Biochemist: Which surface of the phage gp6-like head-tail connector protein does our antibody Fv cover?

The target is: MLELEVVKKHCRIEPDFTDDDSLLTLYIGAASRYVETWTRRKMYESETSEGYADDPDSILPGDDVKAAMLLLIGHWYENRETVSVGQAATDIPFTVESLLQPYKIYGI

The starting Fv is: VH: QITLKESGPTLVKPTQTLTLTCSFSGFSLSTDEIDFGWIRQPPGKALEWLALIHANNGERHTTSLKTRLTISKDTSKNQVVLTMTNMDPVDTATYYCARLPTGGQPSDEEDFIWGQGTTVTVSS VL: ELVLTQPPSVSAAPGQKVTISCSGSSSDFVFLLISWYQQLPGTAPKLLIYDDNNRASGIPDRFSGSKSGTSATLGITGLQTGDEADYYCGTDDFSRGDHVFGGGTELTVL

Predicted structure:
């Protein structure tokens, strides 16, 4: 799973500056949900997670998925004062979609 | 050219089990990573999603009919099969199969193809 | 349970623009990806738009999709008599694991 320390480094936040930790933790959750909704897959922490072996629609947070999540979080953090959550969901960089495309399940 | 064709009975009595087959040409289940869905449309009414089977054999079924539906693939026959138990006159509809890409970028004419549909009447 | 609501019918003259709305019954609608389908009389449905605003292969750019808030919109410009059809929106109901269609909109070209 994506660690808060990695998120803070991506956003150029000092490790001992904790004022935004709760916001970034919220963004980690939102990014995970975005990945799940966009790909139509459930995210598991690892191959040993309960339910993973029996879920045909699973996704793991590998380096490509984590990169997509970091781009989302960085975008939201940079724009945190000017963009609503709903609007942020529609203004996603093309790179995010390119990283997630191999996992996308299309609905009817 | 990729084509899908639904086949099965056109008349079914109430309580009977309906089995529909989607046969296709221009691609192979054994070599292609393809998802398949079933949709129905009662006469003069809206589309209703029924079920989907993924290339990896994962299945989804519409919640209201979950206990009545089975979807499967037969790779050797290049077919997808829908079974629906305990048929009722309200199940009278045109039944469509459709194919969908799995992952990657959608291509031109090979993406999101529907069959022509088969009409099933449920009546005594 | 997610319900998608469309107007029962819309009409416009050839060459004009028409819009067809699709609204969701859940506040989560803004995060859902919307598809649009065309069903010409007596034919199987055909995908027009996927993922809110992407045209399917072979669909002319006079067809467009957009989404704002709890509503999605299919736009058709340069309306032609051959566009006379039923139009459906579709998306996922994530809470149930279902795919859902709207009730459909009959487009008449007058």
């Amino acid at each position: 799973m994506l660690e808060l320390e990695v998120v803070k480094k991506h956003c150029r936040i000092e490790p001992d500056f904790t004022d935004d930790d709760s916001l970034l933790t919220l963004y980690i959750g939102a990014a995970s949900r975005y990945v799940e909704t966009w790909t139509r897959r459930k995210m598991y922490e690892s191959e040993t997670s309960e339910g993973y072996a029996d879920d045909p629609d699973s996704i793991l947070p590998g380096d490509d998925v984590k990169a997509a999540m970091l781009l989302l979080i960085g975008h939201w953090y940079e724009n945190r004062e000017t963009v609503s959550v709903g609007q942020a969901a529609t203004d996603i960089p093309f790179t995010v979609e390119s990283l997630l495309q191999p996992y996308k399940i299309y609905g009817i | 050219q990729i084509t899908l064709k639904e086949s099965g009975p056109t008349l079914v009595k109430p309580t009977q089990t309906l089995t529909l087959t989607c046969s296709f040409s221009g691609f192979s289940l054994s070599t292609d990573e393809i998802d398949f869905g079933w949709i129905r449309q009662p006469p003069g009414k809206a589309l209703e999603w029924l079920a989907l089977i993924h290339a990896n054999n994962g299945e989804r079924h519409t919640t209201s009919l979950k206990t009545r539906l089975t979807i499967s693939k037969d790779t050797s026959k290049n077919q997808v099969v829908l079974t629906m138990t305990n048929m009722d006159p309200v199940d009278t509809a045109t039944y469509y199969c459709a194919r969908l890409p799995t992952g990657g970028q959608p291509s031109d004419e090979e993406d999101f193809i529907w069959g022509q549909g088969t009409t099933v009447t449920v009546s005594s | 349970e997610l319900v998608l609501t469309q107007p029962p019918s819309v009409s416009a003259a050839p060459g004009q623009k028409v819009t067809i709305s699709c609204s969701g019954s859940s506040s989560d609608f803004v995060f859902l990806l919307i598809s649009w389908y065309q069903q010409l009389p007596g034919t199987a449905p055909k995908l027009l738009i996927y993922d809110d605003n992407n045209r399917a292969s072979g669909i002319p750019d006079r067809f467009s999709g957009s989404k704002s808030g709890t509503s999605a919109t299919l736009g058709i410009t340069g309306l032609q008599t051959g566009d006379e059809a039923d139009y459906y929106c579709g998306t996922d109901d994530f809470s149930r694991g279902d795919h859902v269609f709207g009730g459909g909109t009959e487009l008449t070209v007058l």

Structural biologist: It covers the target's tail, Lys104 to Ile108, a stretch from Arg33 to Arg40, and a loop around Asp57. Numbering is sequential along each chain, and only antibody residues carry a VH or VL label. All structures and binding effects here are computed, not measured.

Biochemist: The starting Fv is our template. VL Ser35 has no steady contact, and VL Asp92 forms a salt bridge with Arg40. Does VL S35I/D92S strengthen the hold?

Structural biologist: No, predicted binding weakens. VL Ile35 reaches Ile108, which trades VH Trp114 for VH Phe112, while VL Ser92 only grazes Arg40 and Gly107. Leaving Arg40 without a close partner here may outweigh the new packing.

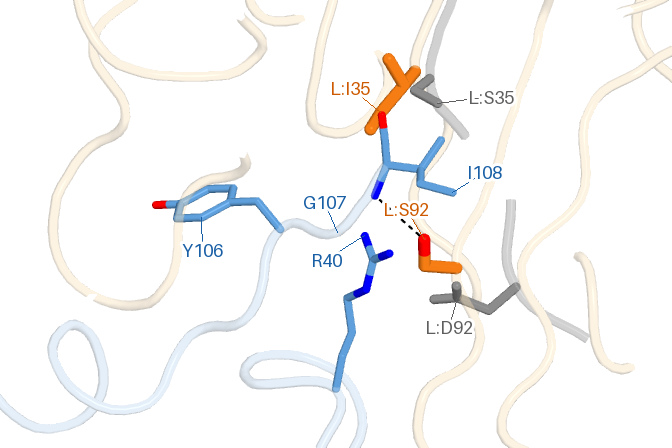
VL S35I/D92S near target Arg40 and Ile108, with the old binder laid onto the new pose, old side chains gray, new ones orange and target residues blue. Dashes in these pictures mark polar contacts in a single prediction; the text follows the consensus of the predictions, so the two can differ.

Biochemist: VH Gly37 skims Ile108, and VL Phe94 lies against Glu36, Thr37 and Arg40. What is your estimate for VH G37L with VL F94S?

Structural biologist: Much weaker binding, by this estimate. No reliable pose emerges, so lost aromatic packing and crowding near Ile108 are only possible causes.

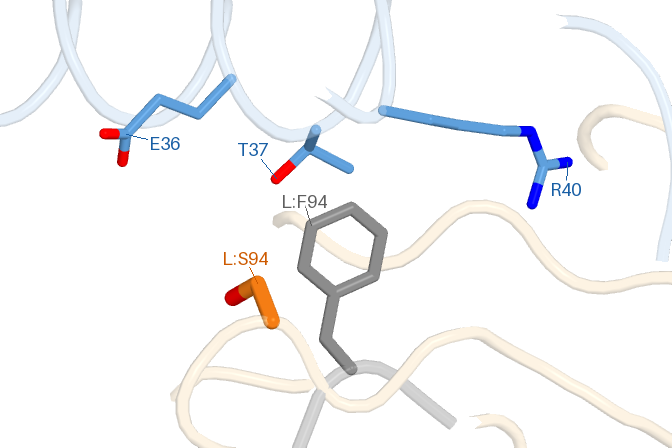
VL F94S beside target Glu36, Thr37 and Arg40.

Biochemist: VH G37N/G103A changes that same glycine near Ile108, plus one whose backbone hydrogen-bonds to the backbone of Lys104. Is it better, worse or the same as the template?

Structural biologist: Far worse in the prediction, with no dependable placement. Either site may need glycine's small size or backbone freedom.

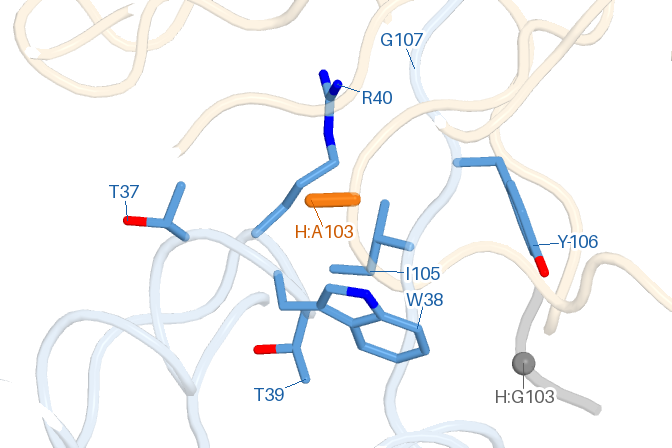
VH G103A laid onto the earlier design's pose, with target Trp38, Ile105 and Tyr106.

Biochemist: VH Gly58 brushes Pro56, and VL Tyr50 rests on Tyr106. Good or bad for binding: VH G58M with VL Y50W?

Structural biologist: Very bad, as modelled. The pose is uncertain, though the larger ring might fit poorly beside Tyr106.

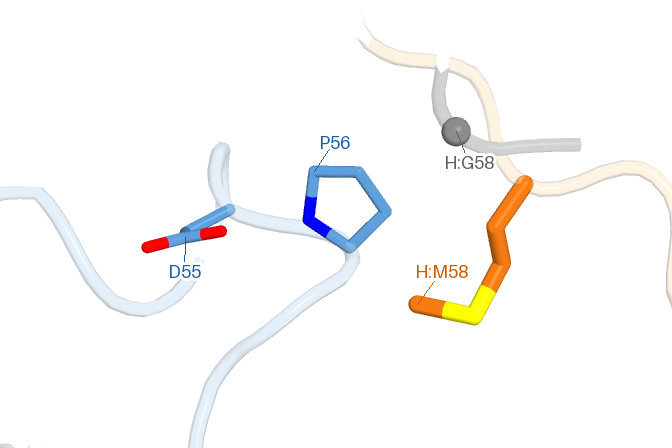
VH G58M near target Asp55 and Pro56.

Biochemist: Take VH H54N/G103D/P106V with VL D92E. VH His54 hydrogen-bonds to Asp57 and touches Ile105, VH Gly103 holds Lys104, VH Pro106 meets Tyr106, and VL Asp92 pairs with Arg40. Does this design lose or gain affinity?

Structural biologist: It loses predicted affinity. Its contacts cannot be assigned, and with several interactions at stake I cannot blame one replacement.

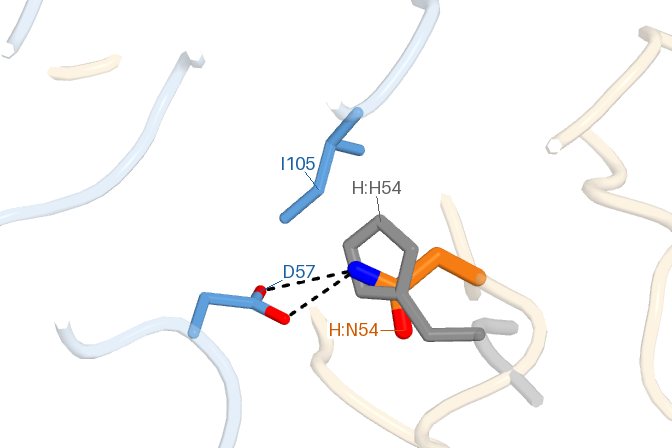
VH H54N with target Asp57 and Ile105.

Biochemist: VH Pro101 sits against Tyr106, and VH Gly104 makes a backbone hydrogen bond to Gln101. Could VH P101L/G103D/G104L with VL D92Q, which also changes those partners of Lys104 and Arg40, cost some grip?

Structural biologist: Yes, the modelled grip loosens sharply, leaving no trustworthy pose. Replacing a proline and two glycines may reshape CDR-H3, the loop running along the target's tail.

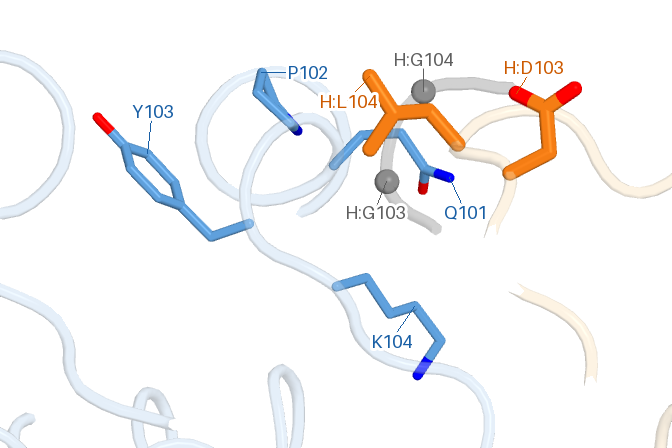
VH G103D/G104L alongside target Gln101 to Lys104.

Biochemist: VH Thr102 only grazes Lys104, while VH His54 engages Asp57 and Ile105. Does VH H54N/T102S strengthen the hold?

Structural biologist: No, computed binding gets weaker. The geometry is unresolved, but asparagine may be too short to do histidine's job at Asp57.

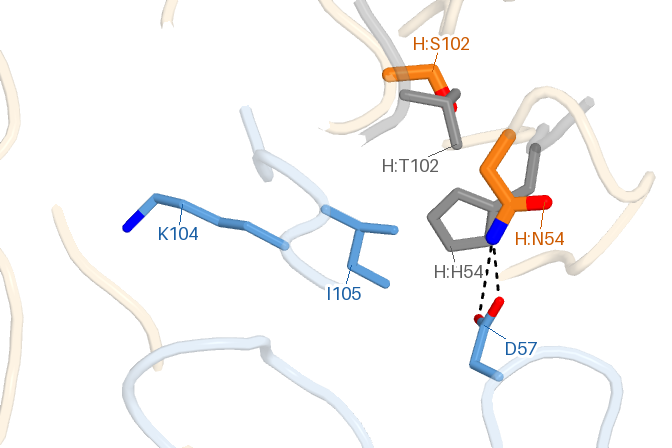
VH H54N/T102S with target Asp57, Lys104 and Ile105.

Biochemist: VH Asn56 skims Pro56, and VL Phe31 skims Thr37 and Val85. VL Asp51 and VL Asp92 pair with Lys104 and Arg40, respectively. Would you estimate that VH N56Y with VL F31L/D51S/D92S strengthens, weakens or preserves binding?

Structural biologist: Weakens it greatly, by this prediction. There is no credible pose to inspect, but removing both salt-bridging carboxylates is a plausible cause.

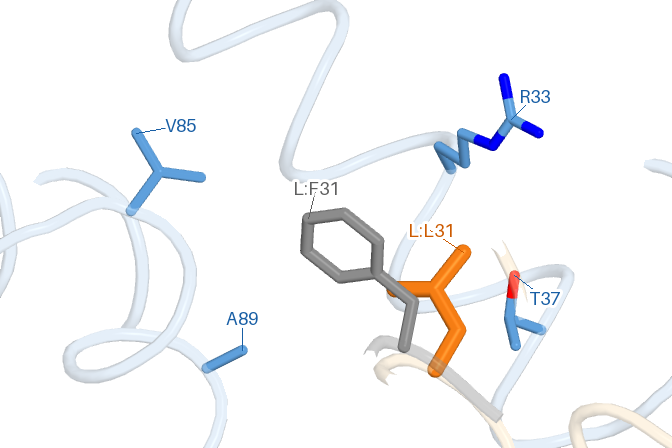
VL F31L laid onto the earlier design's pose, near target Arg33, Thr37 and Val85.

Biochemist: VH H54N/N56K/G58K/P106D changes the histidine at Asp57, two residues brushing Pro56, and a proline against Tyr106. Better, worse or the same?

Structural biologist: Worse, as predicted, and its placement is unclear. Lysines might suit the acidic loop, but perhaps cannot make up for losing the histidine and proline.

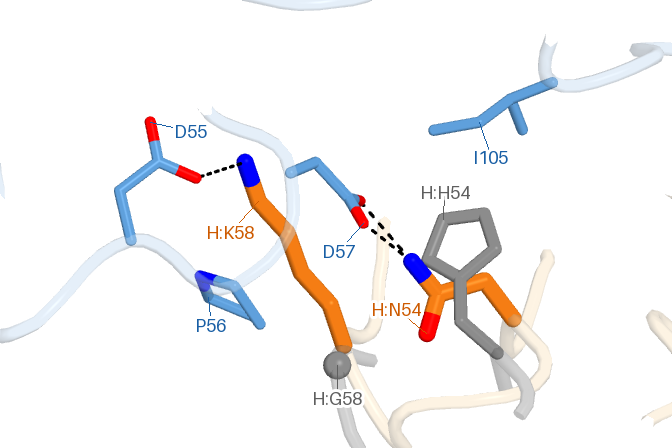
VH H54N/G58K near target Asp55, Pro56 and Asp57.

Biochemist: VL Phe31 has only those faint contacts with Thr37 and Val85, and VL Gly97 has no steady partner. Good or bad: VL F31L/G97R?

Structural biologist: Good for predicted binding, and this becomes the template. VL Arg97 forms salt bridges with Asp55 and Asp57 and hydrogen-bonds to the latter's backbone. VL Leu31 just brushes Arg33 and Thr37, and VH Gln105 now meets Gln101. Charge pairing probably drives the gain, although the arginine is not tested alone.

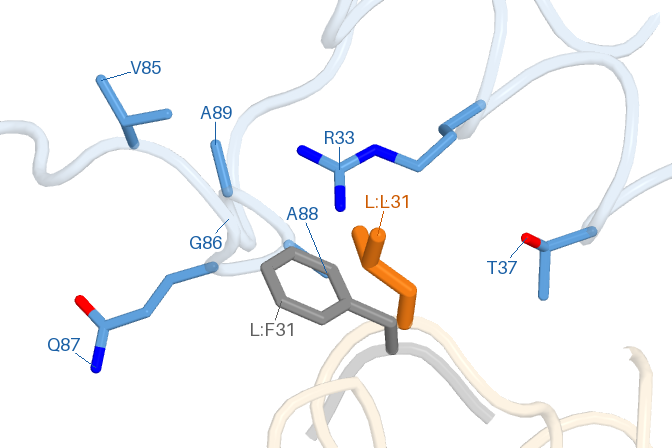
VL F31L with target Arg33, Thr37 and Val85 to Ala89.

Biochemist: VH Gln105 lies against Gln101, and VL Leu33 against Trp38. Does VH Q105Y with VL L33M lose or gain affinity?

Structural biologist: Predicted affinity stays about level, so the template stands. Both new side chains keep the same partners, suggesting some tolerance, while gains and losses elsewhere may cancel.

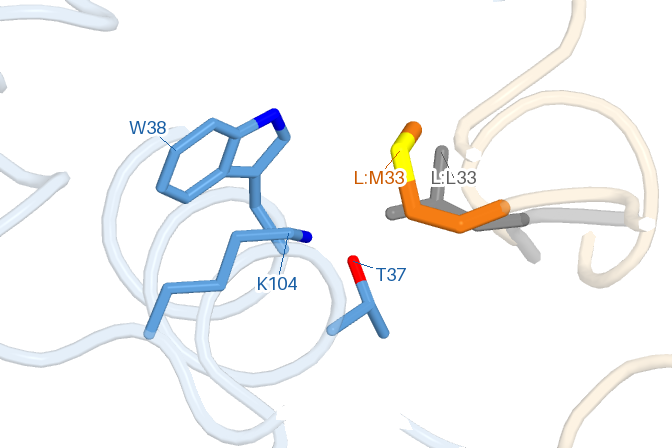
VL L33M beside target Thr37, Trp38 and Lys104.

Biochemist: VH Gly104 has its backbone hydrogen bond to Gln101. Could VH G104I cost some grip?

Structural biologist: No, the modelled grip tightens, and we carry it forward. VH Ile104 only skims Gln101 and Tyr106. Elsewhere, VH Phe112 gains Ile108 and VL Leu31 bonds to Thr37, but other hydrogen bonds disappear. The contacts offer no clear explanation; isoleucine might restrain the loop.

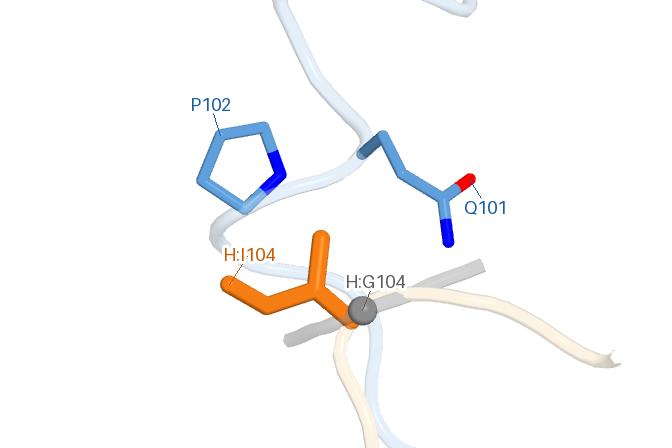
VH G104I near target Gln101 and Pro102.

Biochemist: Now VH His54 touches Pro56 and bonds to Asp57, VH Gly58 grazes Pro56, VH Pro101 meets Tyr106 and Gly107, and VL Leu31 holds Thr37. Does VH H54R/G58M/P101W with VL L31T strengthen binding?

Structural biologist: No, predicted binding gets far weaker. Yet VH Arg54 pairs with Asp57, VH Met58 covers Pro56 and Asp57, and VH Trp101 keeps the proline's partners. However, VH Arg60 loses its salt bridge to Asp57, and VL Thr31 scarcely reaches Thr37. The new arginine may merely displace an existing partner, and losing proline may loosen CDR-H3.

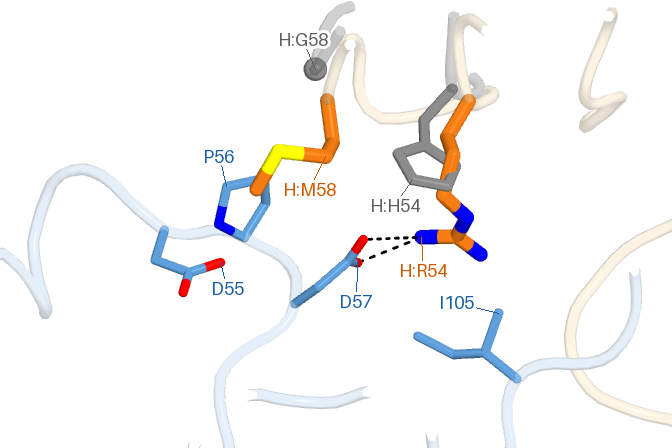
VH H54R/G58M near target Pro56, Asp57 and Ile105, with the old binder laid onto the new pose.

Biochemist: VH Leu100 contacts Ile108 and VL Asp92 pairs with Arg40, while VH Thr102 and VL Val30 have no steady partners. Your estimate for VH L100S/T102S with VL V30G/D92Y?

Structural biologist: Stronger binding, by this prediction, making it the template. VL Tyr92 lies against Arg40, VH Ser100 meets Tyr106, VH Ser102 grazes Lys104, and VL Gly30 has no lasting contact. VH Trp49 gains a hydrogen bond to the Ile108 backbone, and VH Leu52 gains packing on the tail, though a few contacts elsewhere go. Serine may let the tail settle differently, and an aromatic ring against arginine may substitute for the salt bridge, but neither effect is isolated.

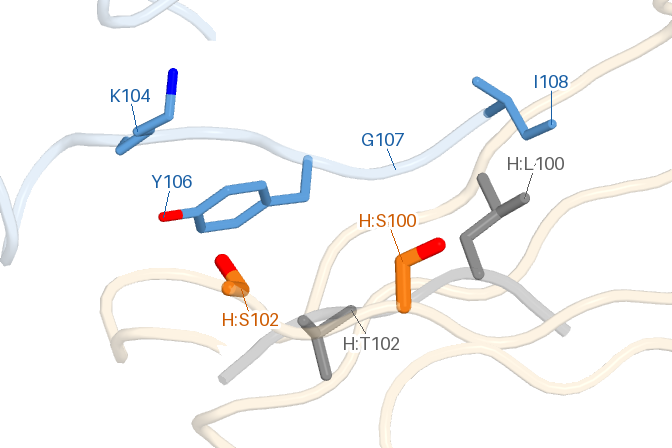
VH L100S/T102S with target Lys104, Tyr106 and Ile108.

Biochemist: Which design comes out best overall?

Structural biologist: That one, with VH L100S/T102S/G104I and VL V30G/F31L/D92Y/G97R. It is predicted to bind far better than the start, with a confidently modelled interface.

Its sequence is: VH: QITLKESGPTLVKPTQTLTLTCSFSGFSLSTDEIDFGWIRQPPGKALEWLALIHANNGERHTTSLKTRLTISKDTSKNQVVLTMTNMDPVDTATYYCARSPSGIQPSDEEDFIWGQGTTVTVSS VL: ELVLTQPPSVSAAPGQKVTISCSGSSSDFGLLLISWYQQLPGTAPKLLIYDDNNRASGIPDRFSGSKSGTSATLGITGLQTGDEADYYCGTYDFSRRDHVFGGGTELTVL

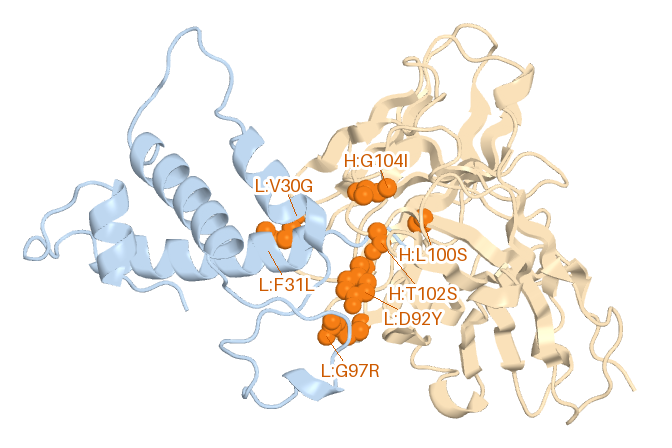
The whole final complex, with the target pale blue, the binder pale orange and side chains that differ from the start as orange spheres.

Biochemist: So what does this target want from a binder?

Structural biologist: The predictions favor a largely hydrophobic, aromatic cradle for its tail. VH Ile39, Trp49, Leu52 and Trp114 surround target Ile108, together with VL Tyr37 and VL His99. Target Tyr106 rests against VH Ser100, Pro101, Pro106 and Phe112, plus VL Tyr50.

Around that core, they favor complementary charges: VH Arg60 and VL Arg97 at Asp55 and Asp57, helped by a hydrogen bond from VH His54, then VL Asp51 at Lys104 and VL Asp28 at Arg33. Aromatic VL Tyr92 and VL Phe94 suit Arg40, and isoleucine beats glycine at VH 104.

They argue against enlarging VH Gly37, Gly58 or Gly103, replacing VH His54 or the CDR-H3 prolines, or shrinking Arg40's partners to serine. Those warnings all come from combined replacements, so each remains an inference.